Sequential replacements in a nanobody against a Se/S carrier protein-like domain

The target is a putative Se/S carrier protein-like domain-containing protein from Bacillota, and the binder is a nanobody; residues are numbered sequentially along each chain.

Target sequence: MEHYFLFAFDSPHAAISAQRLLSGCGAVVMPTLRSITASCGMSLRLRDEAIEQAKAIMRASGISPALYRLYRVEQEGKETRCNLVEF

Starting binder sequence: QVQLVESGGGLVQPGGSLRLSCAASGSTSNILIMGWYRQAPGEQRESVASMLDDGIAYYADSVKGRFTISRDNAKNTVALQMNSLKPEDTAVYYCHAVVLYRGRTNLYWGQGTQVTVSS

This is the structural model for those sequences.
């Protein structure tokens, strides 16, 4: 079973800011998954090794927590599950 | 290494204004965020305002319309103009910065400057 972390956004400004801030963590742009309700179609994918640093950067950014959410995305074959991560 | 030095704190009456300033020195070639947190006695440190290197600013709801953050990327300074000050704004204000250096990000904090709003 493979998984990754995904930030989804409700503001294009928040998404663009986060992309810049998390580039040093190896964040990769991808389309927001259809199972995720978010107003911005851009999401940021992160690997396990980078997620704690990414969380720290997002907390320090001052971006309102209401403008983004973090998901743990689990993939098993063709099936995908998204679980909200509180932080 | 990056060092952050705050200035501009002090005592002011309710309704007054103060301007905080913070200068970053050291390895400052790519400062992604400069901003301000505050902490009142017995309370948790809270974000006040921050500004990214492209000029996008974020504010806590409690200070929107009263405080203005500005940043001079050439001088690596950030300022906080605080207007219409209230007693609940009394706190130690900390400058912070997020710096990207050779693919690594590091967070830095200043020593803090006291702001007191009182009759």
């Amino acid at each position: 079973m493979e998984h990754y972390f995904l930030f989804a956004f409700d503001s294009p400004h928040a998404a663009i800011s986060a992309q810049r801030l998390l580039s040093g963590c190896g964040a990769v742009v991808m389309p927001t998954l259809r199972s995720i309700t978010a107003s911005c179609g851009m999401s940021l994918r992160l690997r396990d090794e980078a997620i704690e640093q990414a969380k720290a950067i997002m907390r320090a950014s001052g971006i309102s927590p209401a403008l983004y959410r973090l998901y743990r995305v689990e993939q098993e074959g063709k099936e995908t599950r998204c679980n909200l991560v509180e932080f | 290494q990056v060092q952050l030095v705050e200035s501009g704190g002090g005592l002011v009456q309710p309704g007054g204004s103060l301007r905080l300033s913070c200068a970053a020195s050291g390895s400052t070639s790519n400062i992604l965020i400069m901003g301000w947190y505050r902490q009142a006695p017995g309370e948790q440190r809270e974000s006040v305002a921050s500004m990214l290197d492209d000029g996008i600013a974020y504010y806590a709801d409690s200070v929107k319309g009263r405080f203005t953050i500005s940043r001079d990327n050439a001088k690596n300074t950030v300022a906080l103009q605080m207007n219409s000050l209230k007693p609940e704004d009394t706190a130690v204000y900390y400058c912070h910065a997020v710096v990207l250096y050779r693919g690594r990000t590091n967070l830095y904090w200043g020593q803090g400057t006291q702001v007191t709003v009182s009759s």

The structures and the binding outcomes described here are all computed, reflecting predicted interface quality, and no experiment stands behind them.

Trial 1 is the entry for I33L + S50Y; relative to the running best, here the starting design, predicted binding deteriorates. Before the change, Ile33 in CDR1 lies against target Leu21 and Ser61, and the side chain of Ser50 in CDR2 hydrogen-bonds to the backbone of target Ser61. In the variant, neither new residue settles into a position that can be trusted. Tyrosine is far bulkier than serine and may not fit here, although the pair alone cannot show which replacement is responsible. The starting design is kept.

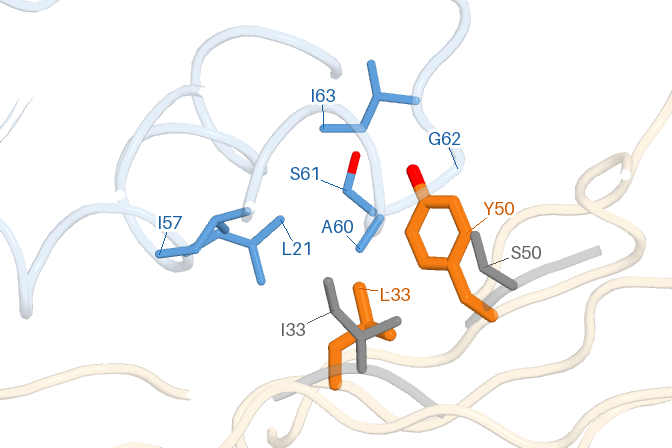
Close-up of I33L + S50Y, with the old side chains in gray, the new ones in orange and target residues Leu21, Ile57, Ala60, Ser61, Gly62 and Ile63 in blue. The close-ups each come from a single predicted structure, whose polar contacts are dashed; only those that persist from model to model count as bonds in the text.

In trial 2, variant I33L + D54E behaves in the prediction as a much improved binder. Leu33 keeps the contacts of Ile33 with target Leu21 and Ser61. In CDR2, Glu54 keeps the salt bridge that Asp54 forms with target Arg20, as its like charge allows. Elsewhere, binder Leu32 now also meets Arg20, and Val98 meets Leu21. These added contacts may account for the gain, which cannot be divided between the two replacements. The pair is carried forward as the new running best.

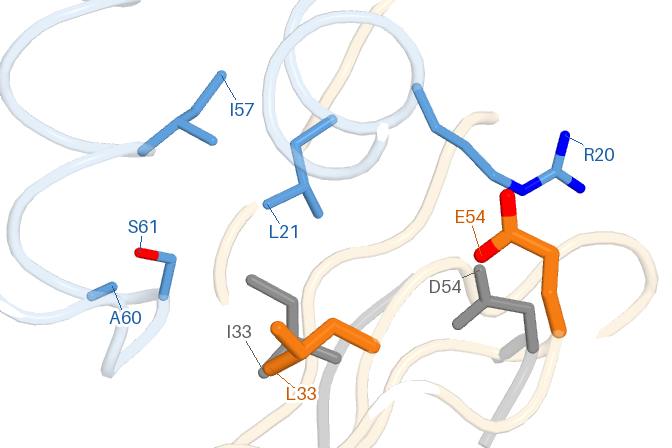
Close-up of I33L + D54E, with target residues Arg20, Leu21, Ile57, Ala60 and Ser61.

For S50D + Y58L in trial 3, the reading is probably a large loss in predicted affinity. In the running best, the side chain of Tyr58 in CDR2 hydrogen-bonds to target Ser17 and to the backbone of His13, and also lies against Ser17, Gly62 and Ile63. Ser50 holds the backbone of Ser61. Neither Asp50 nor Leu58 is placed reliably. Leucine cannot form the hydrogen bonds of tyrosine, which probably contributes, but the aspartate may matter as well. The running best stands.

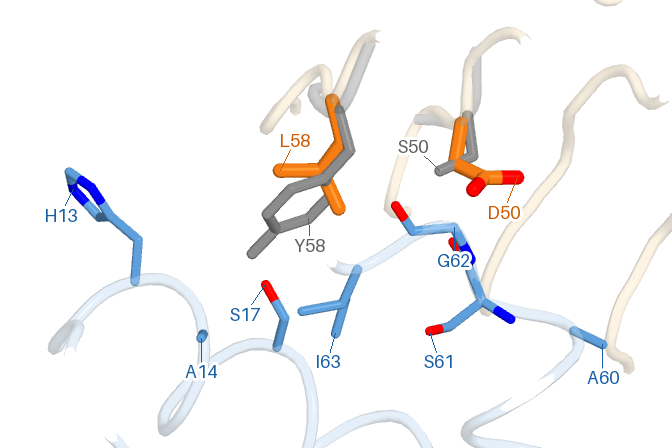
Close-up of S50D + Y58L, laid onto the earlier design's pose, with target residues His13, Ala14, Ser17, Ala60, Ser61, Gly62 and Ile63.

Trial 4 tests a single replacement: introducing L107Y into the binder sharply decreases its predicted affinity for the target. Leu107 in CDR3 sits against target Ala56, Ile57 and Ala60, whereas Tyr107 retains only Ala56. Binder Tyr58 also loses its contact with Gly62. A plausible reason is that the larger, more polar tyrosine suits this small, nonpolar patch less well than leucine. The running best is unchanged.

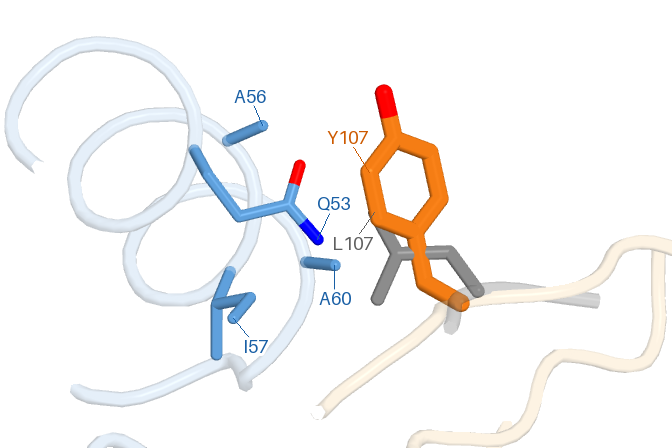
Close-up of L107Y, with target residues Gln53, Ala56, Ile57 and Ala60.

Trial 5 is the entry for N30Q + L52N; relative to the running best, predicted binding deteriorates greatly. Residue 30 in CDR1 makes only slight contact with target Arg20 before and after. Leu52 in CDR2 rests on target Ser17 and Arg20, but Asn52 finds no lasting partner. Tyr58 loses its hydrogen bonds to Ser17 and the His13 backbone, and Leu33 loses Leu21. New contacts from Tyr37, Val98 and Thr105 do not make up for this. The polar asparagine is probably a poor substitute for leucine's nonpolar surface. The pair is set aside.

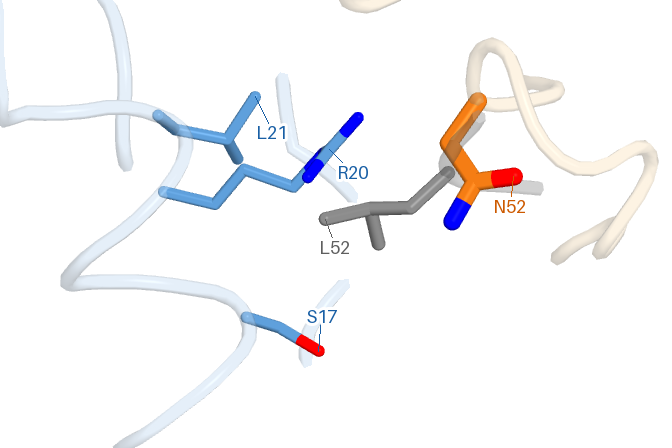
Close-up of L52N, with target residues Ser17, Arg20 and Leu21.

In trial 6, variant S50N + L52K behaves in the prediction as a severely compromised binder. The running best has Ser50 bonded to the Ser61 backbone and Leu52 resting on Ser17 and Arg20 of the target; the variant gives no dependable placement for either new side chain. Lysine would bring a positive charge towards the positively charged Arg20, so repulsion is a likely contributor. The share of S50N remains unknown, and the running best stays.

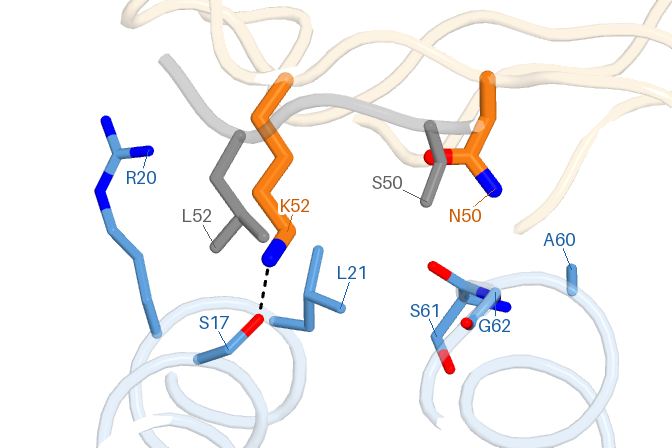
Close-up of S50N + L52K, with target residues Ser17, Arg20, Leu21, Ala60, Ser61 and Gly62.

For L32W + L100S in trial 7, the reading is probably a large loss in predicted affinity. Trp32 in CDR1 still covers target Arg20 and Leu21, as Leu32 does. Leu100 in CDR3 grazes target Ser23 and Gly24, and Ser100 loses even that. So small a change in contacts does not explain so large a drop, and the cause is left open. The running best remains.

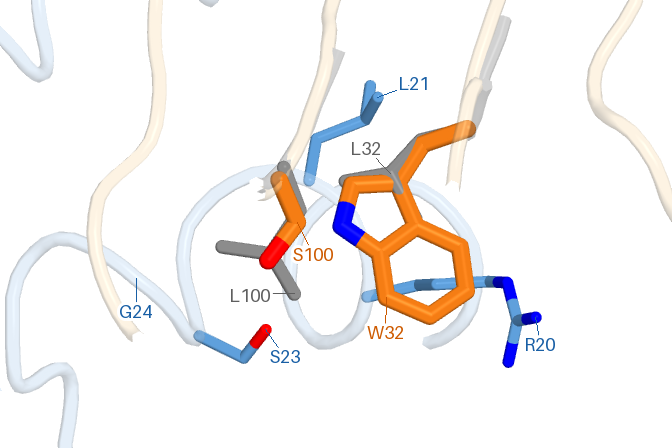
Close-up of L32W + L100S, with target residues Arg20, Leu21, Ser23 and Gly24.

In trial 8, introducing L52N + T105N into the binder sharply decreases its predicted affinity for the target. Thr105 in CDR3 makes a backbone hydrogen bond to target Gln53 and lies against Ile57. Asn105 keeps both and adds hydrogen bonds to the backbone of Leu21, Ser23, Gly24 and Cys25. Asn52, however, leaves Ser17 and Arg20 without the cover of Leu52, while Leu32 loses Arg20 and Tyr58 loses its bond to the His13 backbone. The extra polar contacts seem not to repay these losses. The running best is retained.

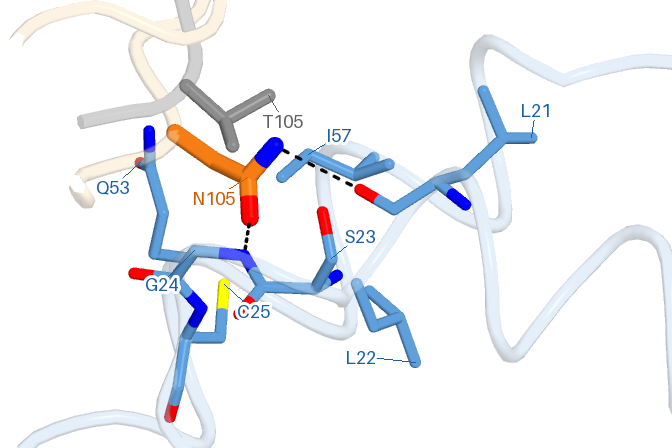
Close-up of T105N, with target residues Leu21, Leu22, Ser23, Gly24, Cys25, Gln53 and Ile57.

Trial 9 is the entry for L52H + D53Q; relative to the running best, predicted binding deteriorates greatly. His52 exchanges the contacts of Leu52 with Ser17 and Arg20 for contact with target Leu21 and a hydrogen bond to the Ser61 backbone. Asp53, also in CDR2, forms a salt bridge with Arg20; Gln53 of the binder makes no steady contact. An uncharged glutamine cannot replace that salt bridge, which probably counts against the variant, though the histidine may share the blame. The running best holds.

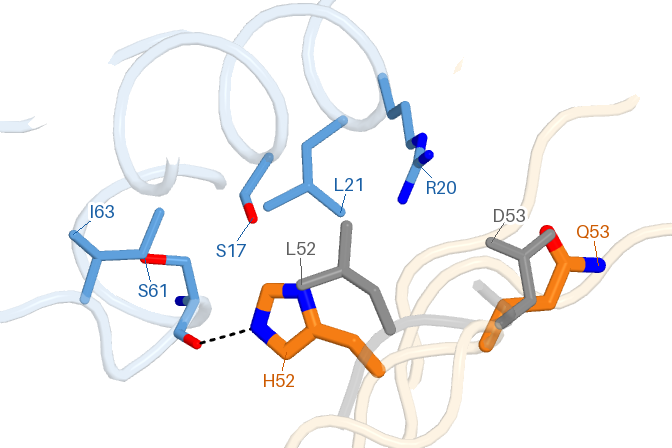
Close-up of L52H + D53Q, with target residues Ser17, Arg20, Leu21, Ser61 and Ile63.

In trial 10, variant T105R behaves in the prediction as a severely compromised binder. Arg105 retains the backbone hydrogen bond to target Gln53 and the contact with Ile57, then adds side-chain hydrogen bonds to Ser23 and to the backbone of Arg20 and Leu21. Yet Leu32 loses its contacts with both Arg20 and Leu21. The likeliest reading is that the new polar contacts cost more nonpolar contact than they are worth. The replacement is not kept.

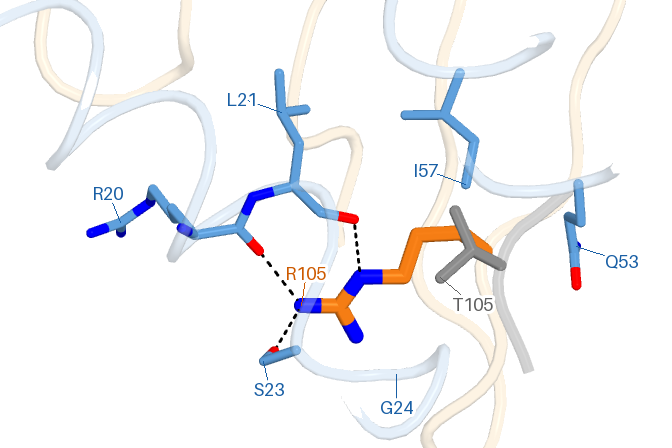
Close-up of T105R, with target residues Arg20, Leu21, Ser23, Gly24, Gln53 and Ile57.

For Y58V + V98A in trial 11, the reading is probably a large loss in predicted affinity. Tyr58 bonds to target Ser17 and the His13 backbone and covers Gly62 and Ile63, while Val98 in CDR3 touches Leu21. The model places neither replacement dependably. Valine has no hydroxyl group with which to form the hydrogen bonds of tyrosine, and alanine offers less nonpolar surface than valine; either could contribute. The running best is kept.

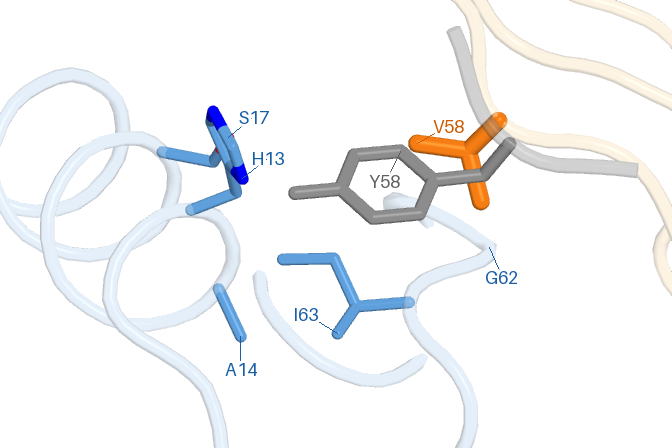
Close-up of Y58V, with target residues His13, Ala14, Ser17, Gly62 and Ile63.

In trial 12, introducing I56T + Y58T into the binder sharply decreases its predicted affinity for the target. Position 56 in CDR2 touches the target only lightly, with Ile56 near His13 and Ser17 and Thr56 near His13 alone. Thr58 keeps only the contact with Gly62, losing both hydrogen bonds of Tyr58. Threonine has a hydroxyl group but is much smaller than tyrosine, and probably cannot reach the same partners. The running best stands.

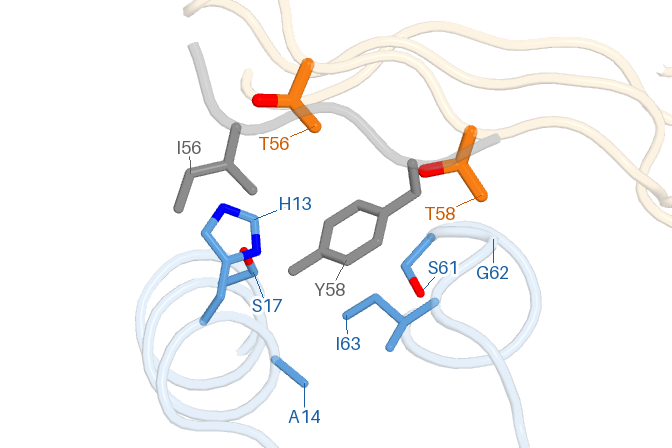
Close-up of I56T + Y58T, with target residues His13, Ala14, Ser17, Ser61, Gly62 and Ile63.

Trial 13 is the entry for L33F + D53Y; relative to the running best, predicted binding deteriorates greatly. Leu33 lies against target Leu21 and Ser61, and Asp53 pairs with Arg20. Neither Phe33 nor Tyr53 has a position firm enough to interpret. Tyrosine lacks the negative charge that answers Arg20, a probable part of the loss, but the bulkier phenylalanine cannot be excluded. The pair is dropped.

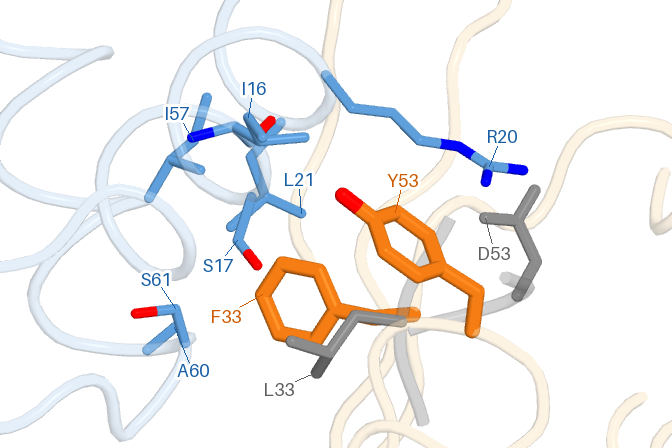
Close-up of L33F + D53Y, with target residues Ile16, Ser17, Arg20, Leu21, Ile57, Ala60 and Ser61.

In trial 14, variant E54D + Y58F behaves in the prediction as a compromised binder. Asp54 preserves the salt bridge with target Arg20. Phe58 still lies against Gly62 and Ile63 but gives up the hydrogen bonds to Ser17 and the His13 backbone. Phenylalanine is tyrosine without the hydroxyl group, so the missing bonds are a reasonable explanation, with some doubt because residue 54 changes too. The running best remains in place.

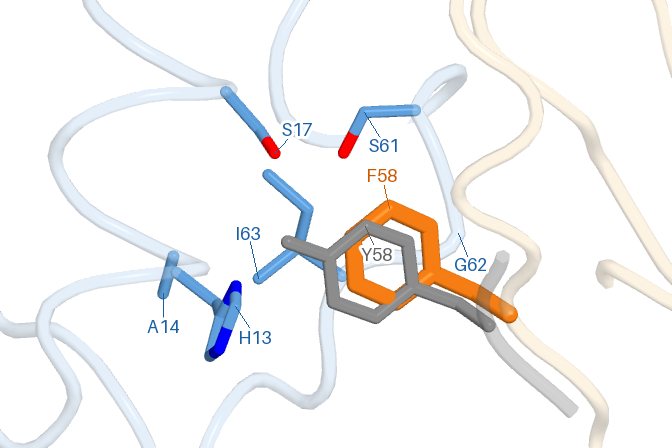
Close-up of Y58F, with target residues His13, Ala14, Ser17, Ser61, Gly62 and Ile63.

For E54Q + G103S in trial 15, the reading is probably a gain in predicted affinity. Gln54 gives up the salt bridge of Glu54 but lies against the same target residue, Arg20, and binder Asn30 now hydrogen-bonds to that arginine. In CDR3, residue 103 stays in slight contact with Gly24 throughout. The new bond from Asn30 may help offset the lost charge pairing, though the pair does not reveal which replacement matters. Both are carried forward in a new running best.

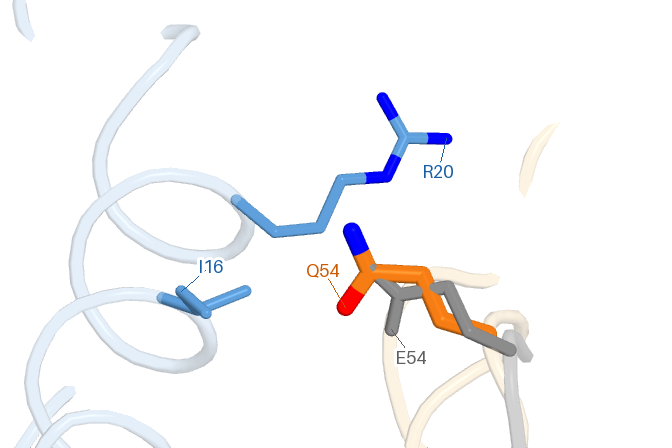
Close-up of E54Q, with target residues Ile16 and Arg20.

In trial 16, introducing V98I into the binder increases its predicted affinity for the target. Val98 touches target Leu21; Ile98 keeps that contact and adds Ile57 and Ala60. Isoleucine is slightly larger and equally nonpolar, so the broader contact probably explains the gain. With no other change present, the improvement belongs to this replacement, which joins the running best.

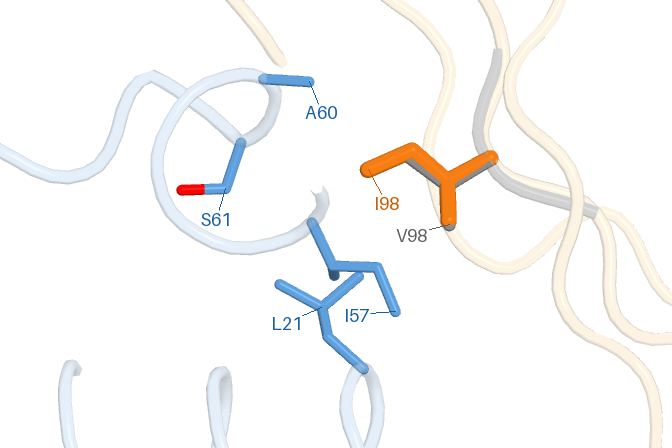
Close-up of V98I, with target residues Leu21, Ile57, Ala60 and Ser61.

Trial 17 is the entry for L32F + I56K; relative to the running best, predicted binding deteriorates greatly. Leu32 covers target Arg20 and Leu21, and Ile56 rests on His13. Both new side chains lack a trustworthy position. Lysine replaces a nonpolar contact with a charged group, which may be unfavorable, but the effect of L32F cannot be separated. The running best is unchanged.

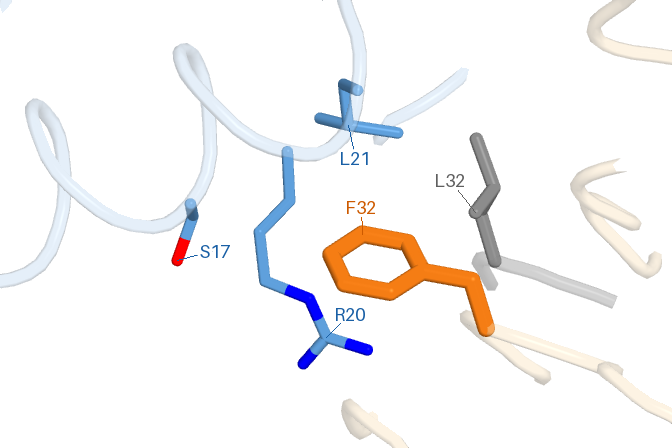
Close-up of L32F, with target residues Ser17, Arg20 and Leu21.

In trial 18, variant L32K + L107F behaves in the prediction as a severely compromised binder. Leu32 serves Arg20 and Leu21, and Leu107 serves Ala56 and Ala60, but the model fixes neither replacement with any assurance. Lys32 would set positive charge near target Arg20, a likely source of repulsion; Phe107 may add to the trouble through its bulk. The running best is kept.

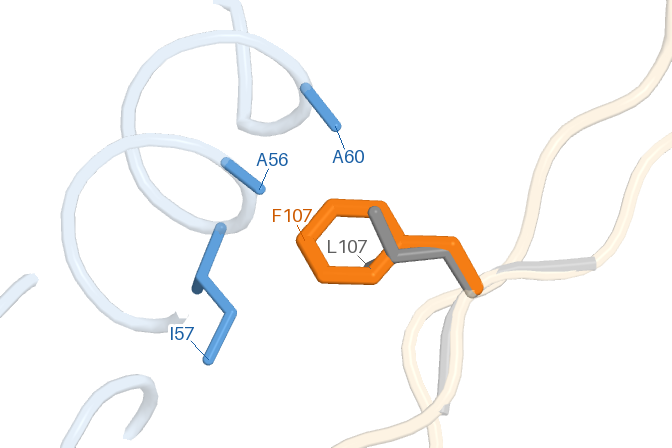
Close-up of L107F, laid onto the earlier design's pose, with target residues Ala56, Ile57 and Ala60.

For Q54W + Y58D in trial 19, the reading is probably a large loss in predicted affinity. Trp54 makes firmer contact with target Ile16 and Arg20 than Gln54 does. Asp58 hydrogen-bonds to His13 and touches Ile63, but loses Ser17 and Gly62, and Ile98 loses Ile57. The small, charged aspartate probably cannot replace the broad contact of tyrosine, whatever Trp54 contributes. The pair is not adopted.

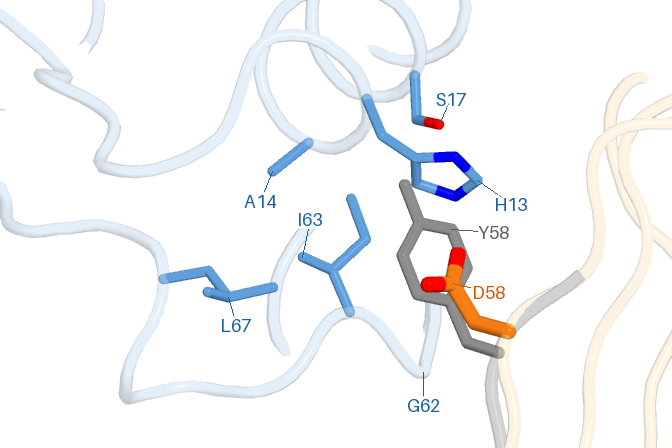
Close-up of Y58D, with target residues His13, Ala14, Ser17, Gly62, Ile63 and Leu67.

The overall best is therefore the design reached with V98I. It differs from the start by I33L, D54Q, G103S and V98I, and its predicted binding is far better.

Final binder sequence: QVQLVESGGGLVQPGGSLRLSCAASGSTSNILLMGWYRQAPGEQRESVASMLDQGIAYYADSVKGRFTISRDNAKNTVALQMNSLKPEDTAVYYCHAIVLYRSRTNLYWGQGTQVTVSS

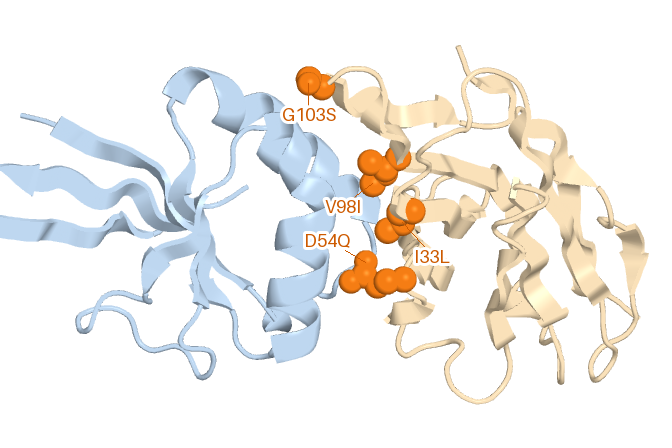
The whole final complex, with the target in pale blue, the binder in pale orange and the side chains that differ from the start as orange spheres.

Taken together, the predictions favor a binder that sets nonpolar side chains against Leu21, Ile57 and the alanines at 56 and 60 of the target, with a few well-placed polar groups around them. Position 98 wants a nonpolar side chain, and isoleucine is better than valine on the evidence of a single replacement. Position 107 favors leucine: tyrosine alone is costly, and phenylalanine fails in a pair. Leucine also looks best at 32 and 52, and leucine at 33 belongs to a favorable pair, but the alternatives at these positions were tried only in company. Tyr58 appears to need both its ring and its hydroxyl group, since every substitute accompanies a loss, though never alone. Ser50 and Asp53 are best left in place, with the same reservation. Position 54 is more tolerant, as both glutamate and glutamine occur in improved designs. At 105, threonine is preferred; arginine alone is harmful despite its added hydrogen bonds. The predictions advise against placing lysine near Arg20, trading nonpolar contact for extra polar bonds, or enlarging the side chain at 107.